# Mutating a minibinder against RuvC

The target was crossover junction endodeoxyribonuclease RuvC.

Target sequence: MTLILGIDPGSRITGFGVVRETARGCEYVASGCIRTGNGPLHERLHVVFRSVREVIRTHGPTALSIEQVFMARNADSALKLGQARGAAIVAAMEEGLSVAEYTASQVKQAVVGTGGADKQQVQMMVMHLLKLTQKPQIDASDALAIALCHAHTQQSLVPHGLVGARRRGGRLRL

Starting minibinder: ERFKVIKKDIGKYEVNFYIELEKNDDGEEVVAVNMLLINKKTKKIKFLKVIYDGMKFDEVVEEIEKLQ

Structure prediction before any mutation:
Amino acid sequence: MTLILGIDPGSRITGFGVVRETARGCEYVASGCIRTGNGPLHERLHVVFRSVREVIRTHGPTALSIEQVFMARNADSALKLGQARGAAIVAAMEEGLSVAEYTASQVKQAVVGTGGADKQQVQMMVMHLLKLTQKPQIDASDALAIALCHAHTQQSLVPHGLVGARRRGGRLRL
Amino acid sequence: ERFKVIKKDIGKYEVNFYIELEKNDDGEEVVAVNMLLINKKTKKIKFLKVIYDGMKFDEVVEEIEKLQ
Repeated sequence: MTLILGIDPGSRITGFGVVRETARGCEYVASGCIRTGNGPLHERLHVVFRSVREVIRTHGPTALSIEQVFMARNADSALKLGQARGAAIVAAMEEGLSVAEYTASQVKQAVVGTGGADKQQVQMMVMHLLKLTQKPQIDASDALAIALCHAHTQQSLVPHGLVGARRRGGRLRL
Repeated sequence: ERFKVIKKDIGKYEVNFYIELEKNDDGEEVVAVNMLLINKKTKKIKFLKVIYDGMKFDEVVEEIEKLQ
């Protein structure tokens, strides 16, 4: 049983999601948005750092799943996104978490089954997989998808020893 | 009452209905039903969306709850 923190970084709004990986799938633990306010960037980054650390201390995840920075529409947005992302990573490292990084396409592929899924499709899959009946905010939904991506990627990379096992006169199933 | 999830087994599919109010191009509220269909055998997933014009949110919910 592994607790995974997903982070959708942003200098104004950072989404977080915590899921529990079990043998039968993933369970919802928590999600929300870190809203950093209208102050200067260095104060907003400090809010990101402190808030992520508080989420970690409250829920006890052992792994951080975070989206890779990619081409931004402009240099200023890319820098602020990278700085917010860095604040979240440093908070996780300070608390001893492992760090895994995924592209947006990898997240969509792992959660929906196609790298080209739109945000609504991702949200519907997040709600389905975690048995949610209330729609999370988009940033929290994205963070939950990032956490689910890590859970599904670990399952793909680690063979299950029980799959395909055989017995005389019987069949094992998973 | 602006969003609701209903789950149904319909034929070979498990169907999740995500029902919510949206605005059309004229700014009028319409009821959108987003569907996630999961094939019971293959587990493959399909997405469908239907817009109900001229019906109220609760009326659409009631119609969906009656599906078999």

All structures and effects on binding described here were inferred by computation, not measured.

## Round 1: E20K+F47L

Binder E20 hydrogen-bonded to target Q120 and formed a salt bridge with K135, while binder F47 lay against target V112, Q121, M124 and M125. Replacing both was predicted to be damaging. The variant could not be placed reliably on RuvC. Lysine may have repelled K135, and leucine may have covered less surface than the ring.

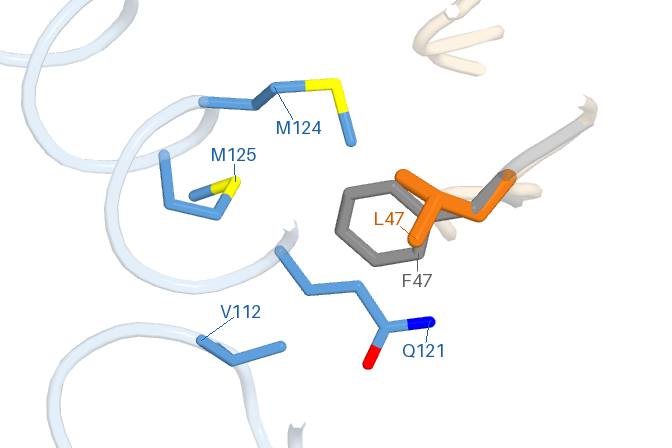
F47L overlaid on the earlier pose, with the old side chain gray, the new one orange, and target V112, Q121, M124 and M125 blue. Dashes in these pictures mark polar contacts in a single prediction; the discussion ignores those that don't recur across predictions.

## Round 2: I38W+F47L

F47L was next paired with tryptophan in place of binder I38, which touched target H128. The result was a poorer predicted binder than the start. Its pose was also uncertain. The shared F47L was a suspect, although a bulky tryptophan could have interfered too.

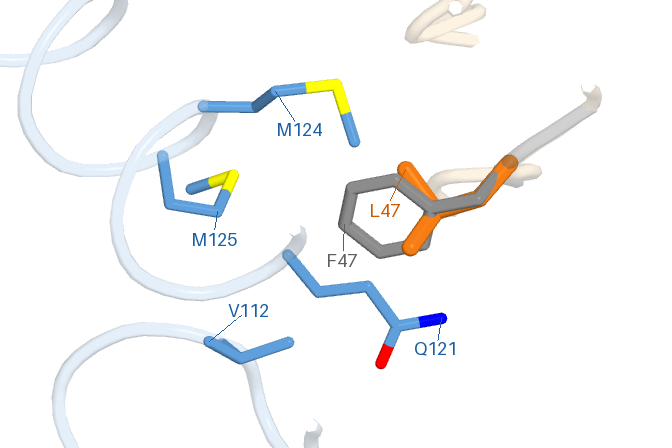
F47L superimposed on the earlier pose beside target V112, Q121, M124 and M125.

## Round 3: D25K+Y52G

Binder loop residues D25 and Y52 had no lasting contact with RuvC. These mutations were predicted to be advantageous, and the variant became the best design so far. Neither new residue engaged the target, so contacts did not explain the gain.

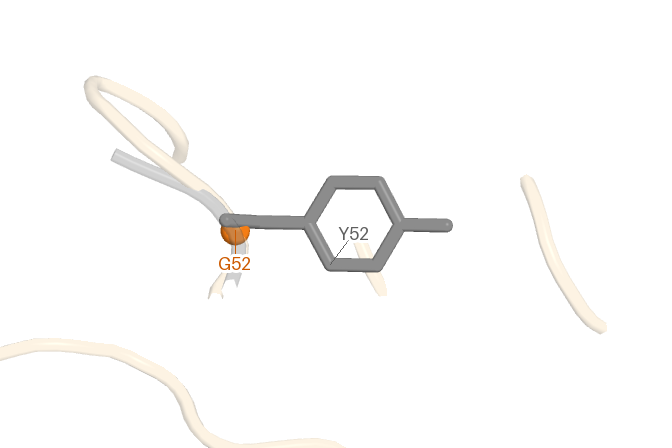
Y52G, with no target residue near enough to draw.

## Round 4: N16D+Y18W

On the binder's second strand, N16 hydrogen-bonded to target H128. Nearby Y18 rested on target M124 and M127 and hydrogen-bonded to the M124 backbone. The double mutant was a far poorer predicted binder. No dependable pose emerged; either the new charge or the larger ring might have fitted badly.

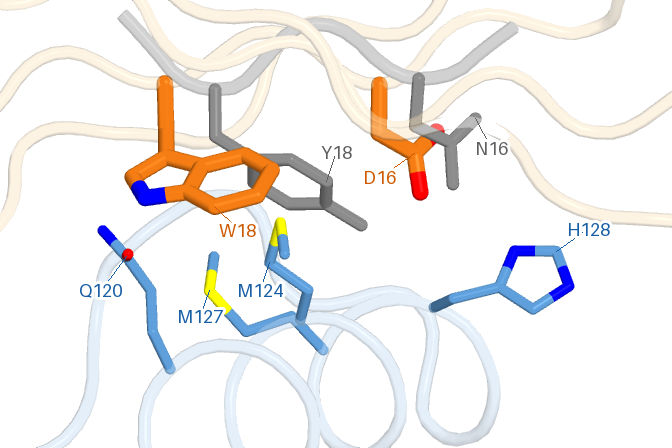
N16D+Y18W overlaid on the earlier pose, with target Q120, M124, M127 and H128.

## Round 5: V5E+N34S

Binder V5 touched target T133, and binder N34 touched target M124. Changing them was predicted to be severely damaging. The binding arrangement was left unresolved. Glutamate may have put a charge where it was partly shielded from water, and serine may have been too short to reach M124.

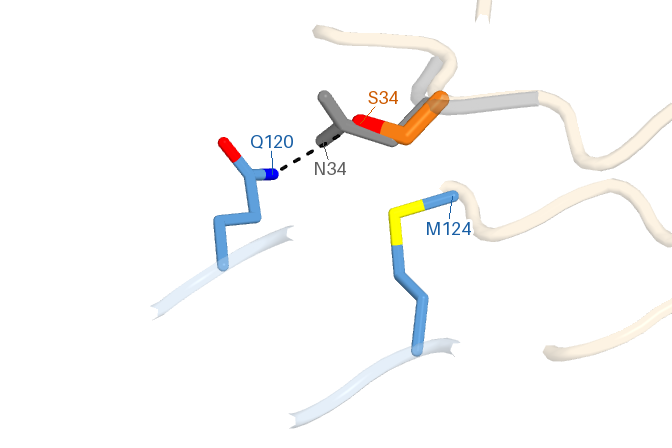
N34S with target Q120 and M124.

## Round 6: Y18H+F47I

This round replaced two binder rings that both met target M124. It gave a poorer predicted binder than the best design so far. Binder H18 still touched target M124 and M127 but lacked the backbone hydrogen bond, while I47 kept target Q121 and M124 and lost V112 and M125.

Elsewhere, binder V5 left target T133, and N16 lost its bond to target H128. Binder L36 gained contact with target M124, and binder K49 a salt bridge to target D118, apparently too little to compensate.

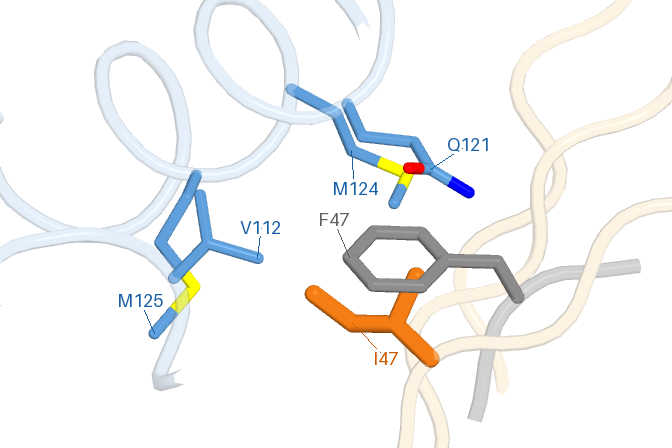
F47I with target V112, Q121, M124 and M125.

## Round 7: N16L+I38L

Binder N16 and I38 both met target H128, through a hydrogen bond and packing respectively. The pair of leucines was predicted to be damaging. L16 only grazed H128, and L38 made no persistent contact, although binder L36 picked up target M124. Leucine's side chain cannot hydrogen-bond, and it branches differently from isoleucine, so both changes plausibly loosened the hold on the histidine.

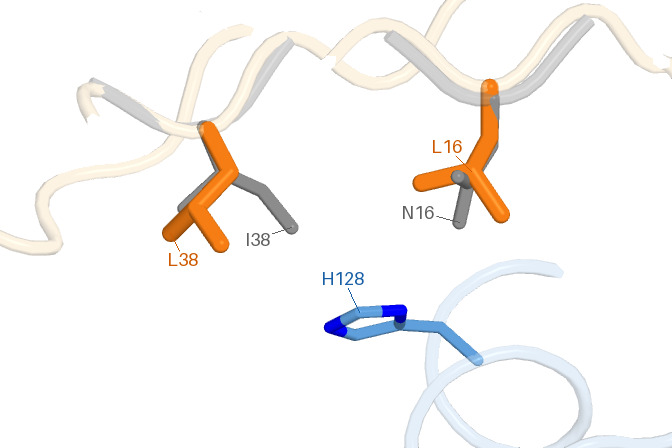
N16L+I38L with target H128.

## Round 8: N34W+K49N

Binder N34 sat against target M124, while binder K49 just brushed target Q120. Mutating them produced a poorer predicted binder. Yet W34 packed against both Q120 and M124, and N49 formed a backbone-to-backbone hydrogen bond with target R168. These added contacts left the decline unexplained.

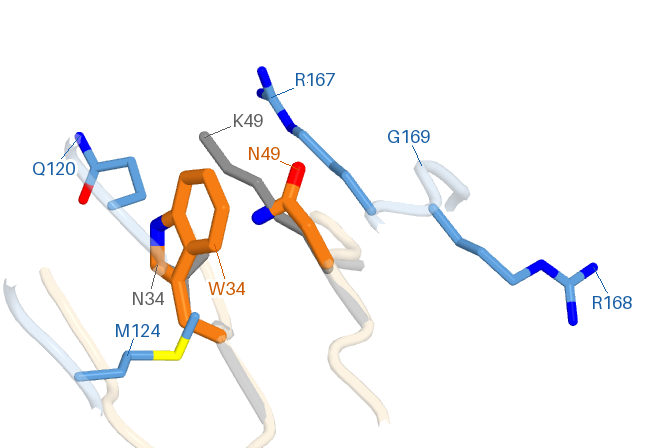
N34W+K49N, with the old binder laid onto the new pose near target Q120, M124, R167, R168 and G169.

## Round 9: E20F+F47H

Binder E20 paired with target K135, and F47 covered the patch between target V112 and M124. The mutations were predicted to be highly damaging. No trustworthy pose was found. Phenylalanine could not keep the salt bridge, and the smaller, more polar histidine probably suited the largely nonpolar patch poorly.

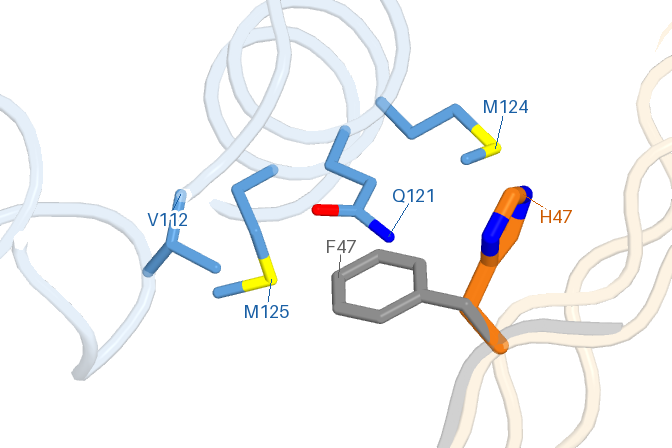
F47H overlaid on the earlier pose, with target V112, Q121, M124 and M125.

## Round 10: N16D+Y18F

The mutated binder residues were again N16, bonded to target H128, and Y18, which met target M124 and M127. This combination was a better predicted binder and was carried forward. The pose shifted: D16 both hydrogen-bonded to and packed against H128, F18 stayed on both methionines, and binder F47 lost touch with target M125.

Tyrosine's hydrogen bond thus appeared dispensable here. The round 4 variant differed only in having tryptophan at position 18, suggesting that its trouble lay in the larger ring. Whether D16 or F18 supplied the gain remained open.

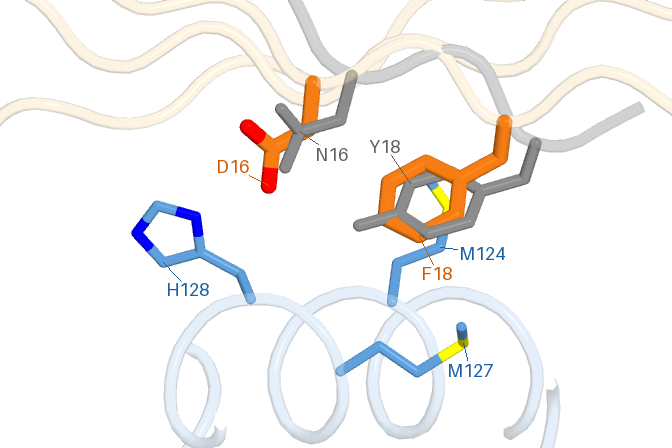
N16D+Y18F with target M124, M127 and H128.

## Round 11: K41R+I45P

Binder K41 lay in a loop without steady target contact, whereas I45, on the fourth strand, touched target M125. Predicted to be advantageous, both mutations joined the best design so far. R41 stayed off the interface, P45 kept M125, and binder I38 now reached that methionine too. Proline restricts the backbone and may have adjusted local packing, though it was not tested alone.

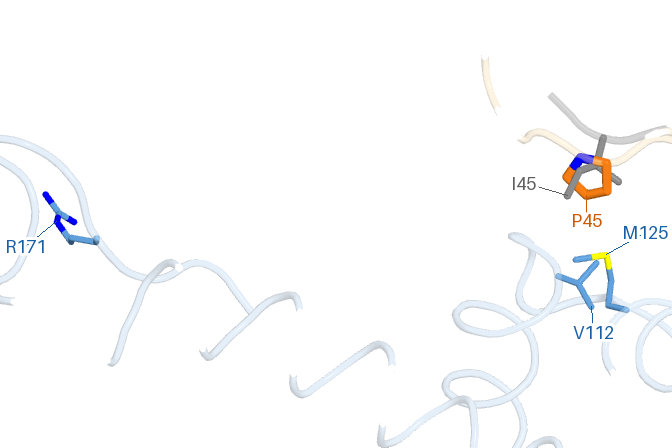
I45P with target V112, M125 and R171.

## Round 12: N34D+G52Y

Binder N34 contacted target M124, and G52, here returned to tyrosine, had no stable partner on RuvC. The variant was a poorer predicted binder. In a shifted pose, D34 traded packing on M124 for a hydrogen bond to target Q120, while Y52 remained uninvolved. That trade, the loop reversal or both could have been responsible.

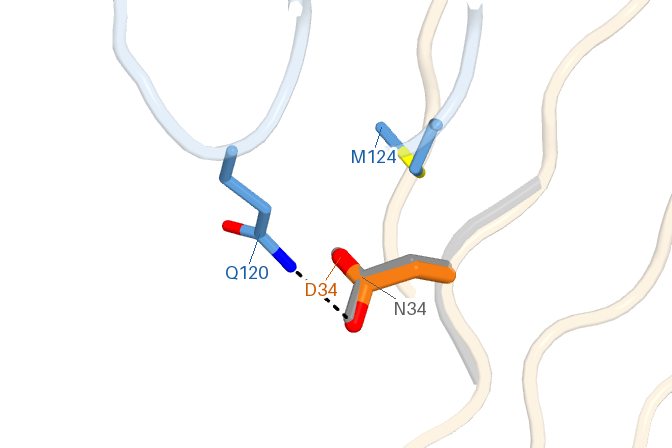
N34D with target Q120 and M124.

## Round 13: D16S+L36N

Binder D16 bonded to target H128, and L36, on the third strand, by now lay across target M124, M125 and H128. A much poorer predicted binder resulted from replacing them. Its position on RuvC was uncertain. Asparagine probably disrupted the hydrophobic center of the interface, and serine may have fallen short of H128.

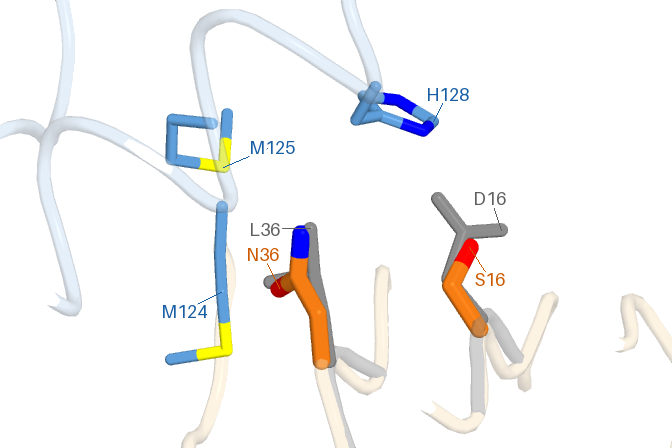
D16S+L36N with target M124, M125 and H128.

## Round 14: V50E+M55K

Neither V50, on the binder's fourth strand, nor M55, in a loop, consistently touched RuvC. The pair was predicted to be advantageous and was kept. E50 and K55 made no steady target contacts either, so the interface offered no explanation. Charged side chains may simply have suited these positions better than greasy ones.

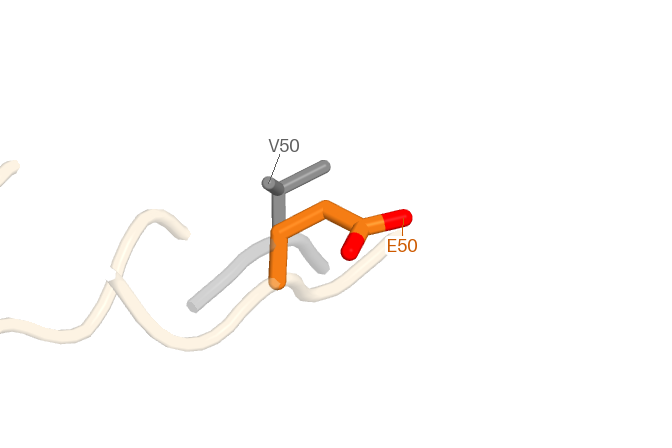
V50E, with no target residue close enough to show.

## Round 15: V5I+F47L

Binder V5 touched target T133, and F47 once more spanned target V112, Q121, M124 and M125. These substitutions were predicted to be strongly damaging. I5 retained T133, but L47 lost V112 and M125, just as isoleucine had in round 6. The likeliest reading was that smaller side chains lacked the ring's reach, although V5I could have contributed.

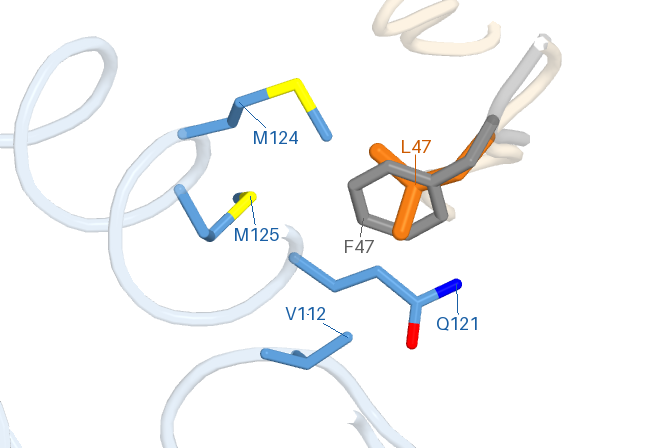
F47L with target V112, Q121, M124 and M125.

## Round 16: F3L+L36M

Binder F3 leaned on target M127 and K135, and binder L36 on target M124, M125 and H128. Compared with the best design so far, the mutant was a far poorer predicted binder. M36 kept the same partners, but L3 lost M127 and binder F47 lost M125. Removing the ring may have uncovered M127, while the longer M36 may have disturbed neighboring packing.

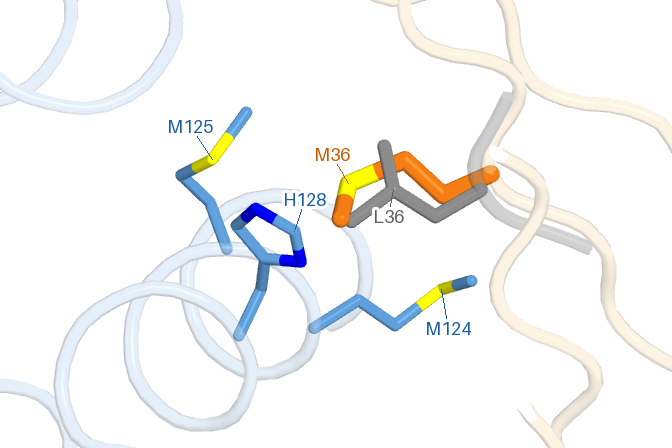
L36M with target M124, M125 and H128.

## The final design and what RuvC wants

The best design overall came from round 14 and carried D25K+Y52G, N16D+Y18F, K41R+I45P and V50E+M55K. It was a far better predicted binder than the start, with a confidently modelled interface.

Final sequence: ERFKVIKKDIGKYEVDFFIELEKNKDGEEVVAVNMLLINKRTKKPKFLKEIGDGKKFDEVVEEIEKLQ

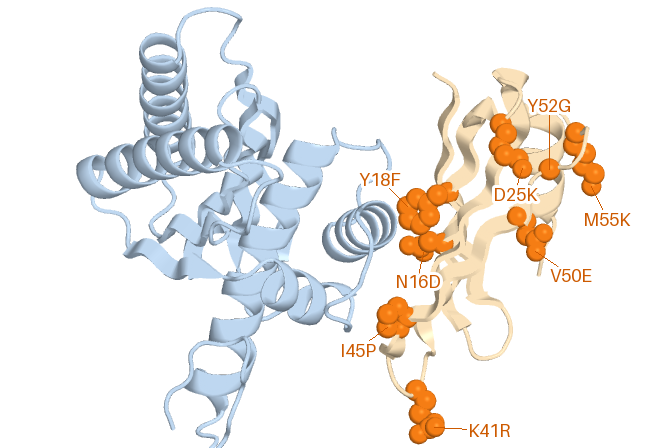
The whole final complex, with the target pale blue, the binder pale orange and side chains that differ from the start as orange spheres.

The predictions favored hydrophobic binder strands covering the target's helical M124, M125 and M127. This meant phenylalanines at binder positions 3, 18 and 47 and leucine at 36, supported by I38 and P45. Around them, the favored design had D16 hydrogen-bonding to target H128, acidic E20 pairing with target K135, small nonpolar V5 on target T133 and neutral N34 on target M124. Changes away from the interface also helped, for unclear reasons.

The predictions disfavored variants that shrank binder F3 or F47, put tryptophan at 18, made 36 polar, replaced N34 or I38, or removed the polar partners of target H128 and K135. Because mutations came in pairs, most of these single-position preferences remained inferences; phenylalanine over tryptophan at 18 had the most direct support.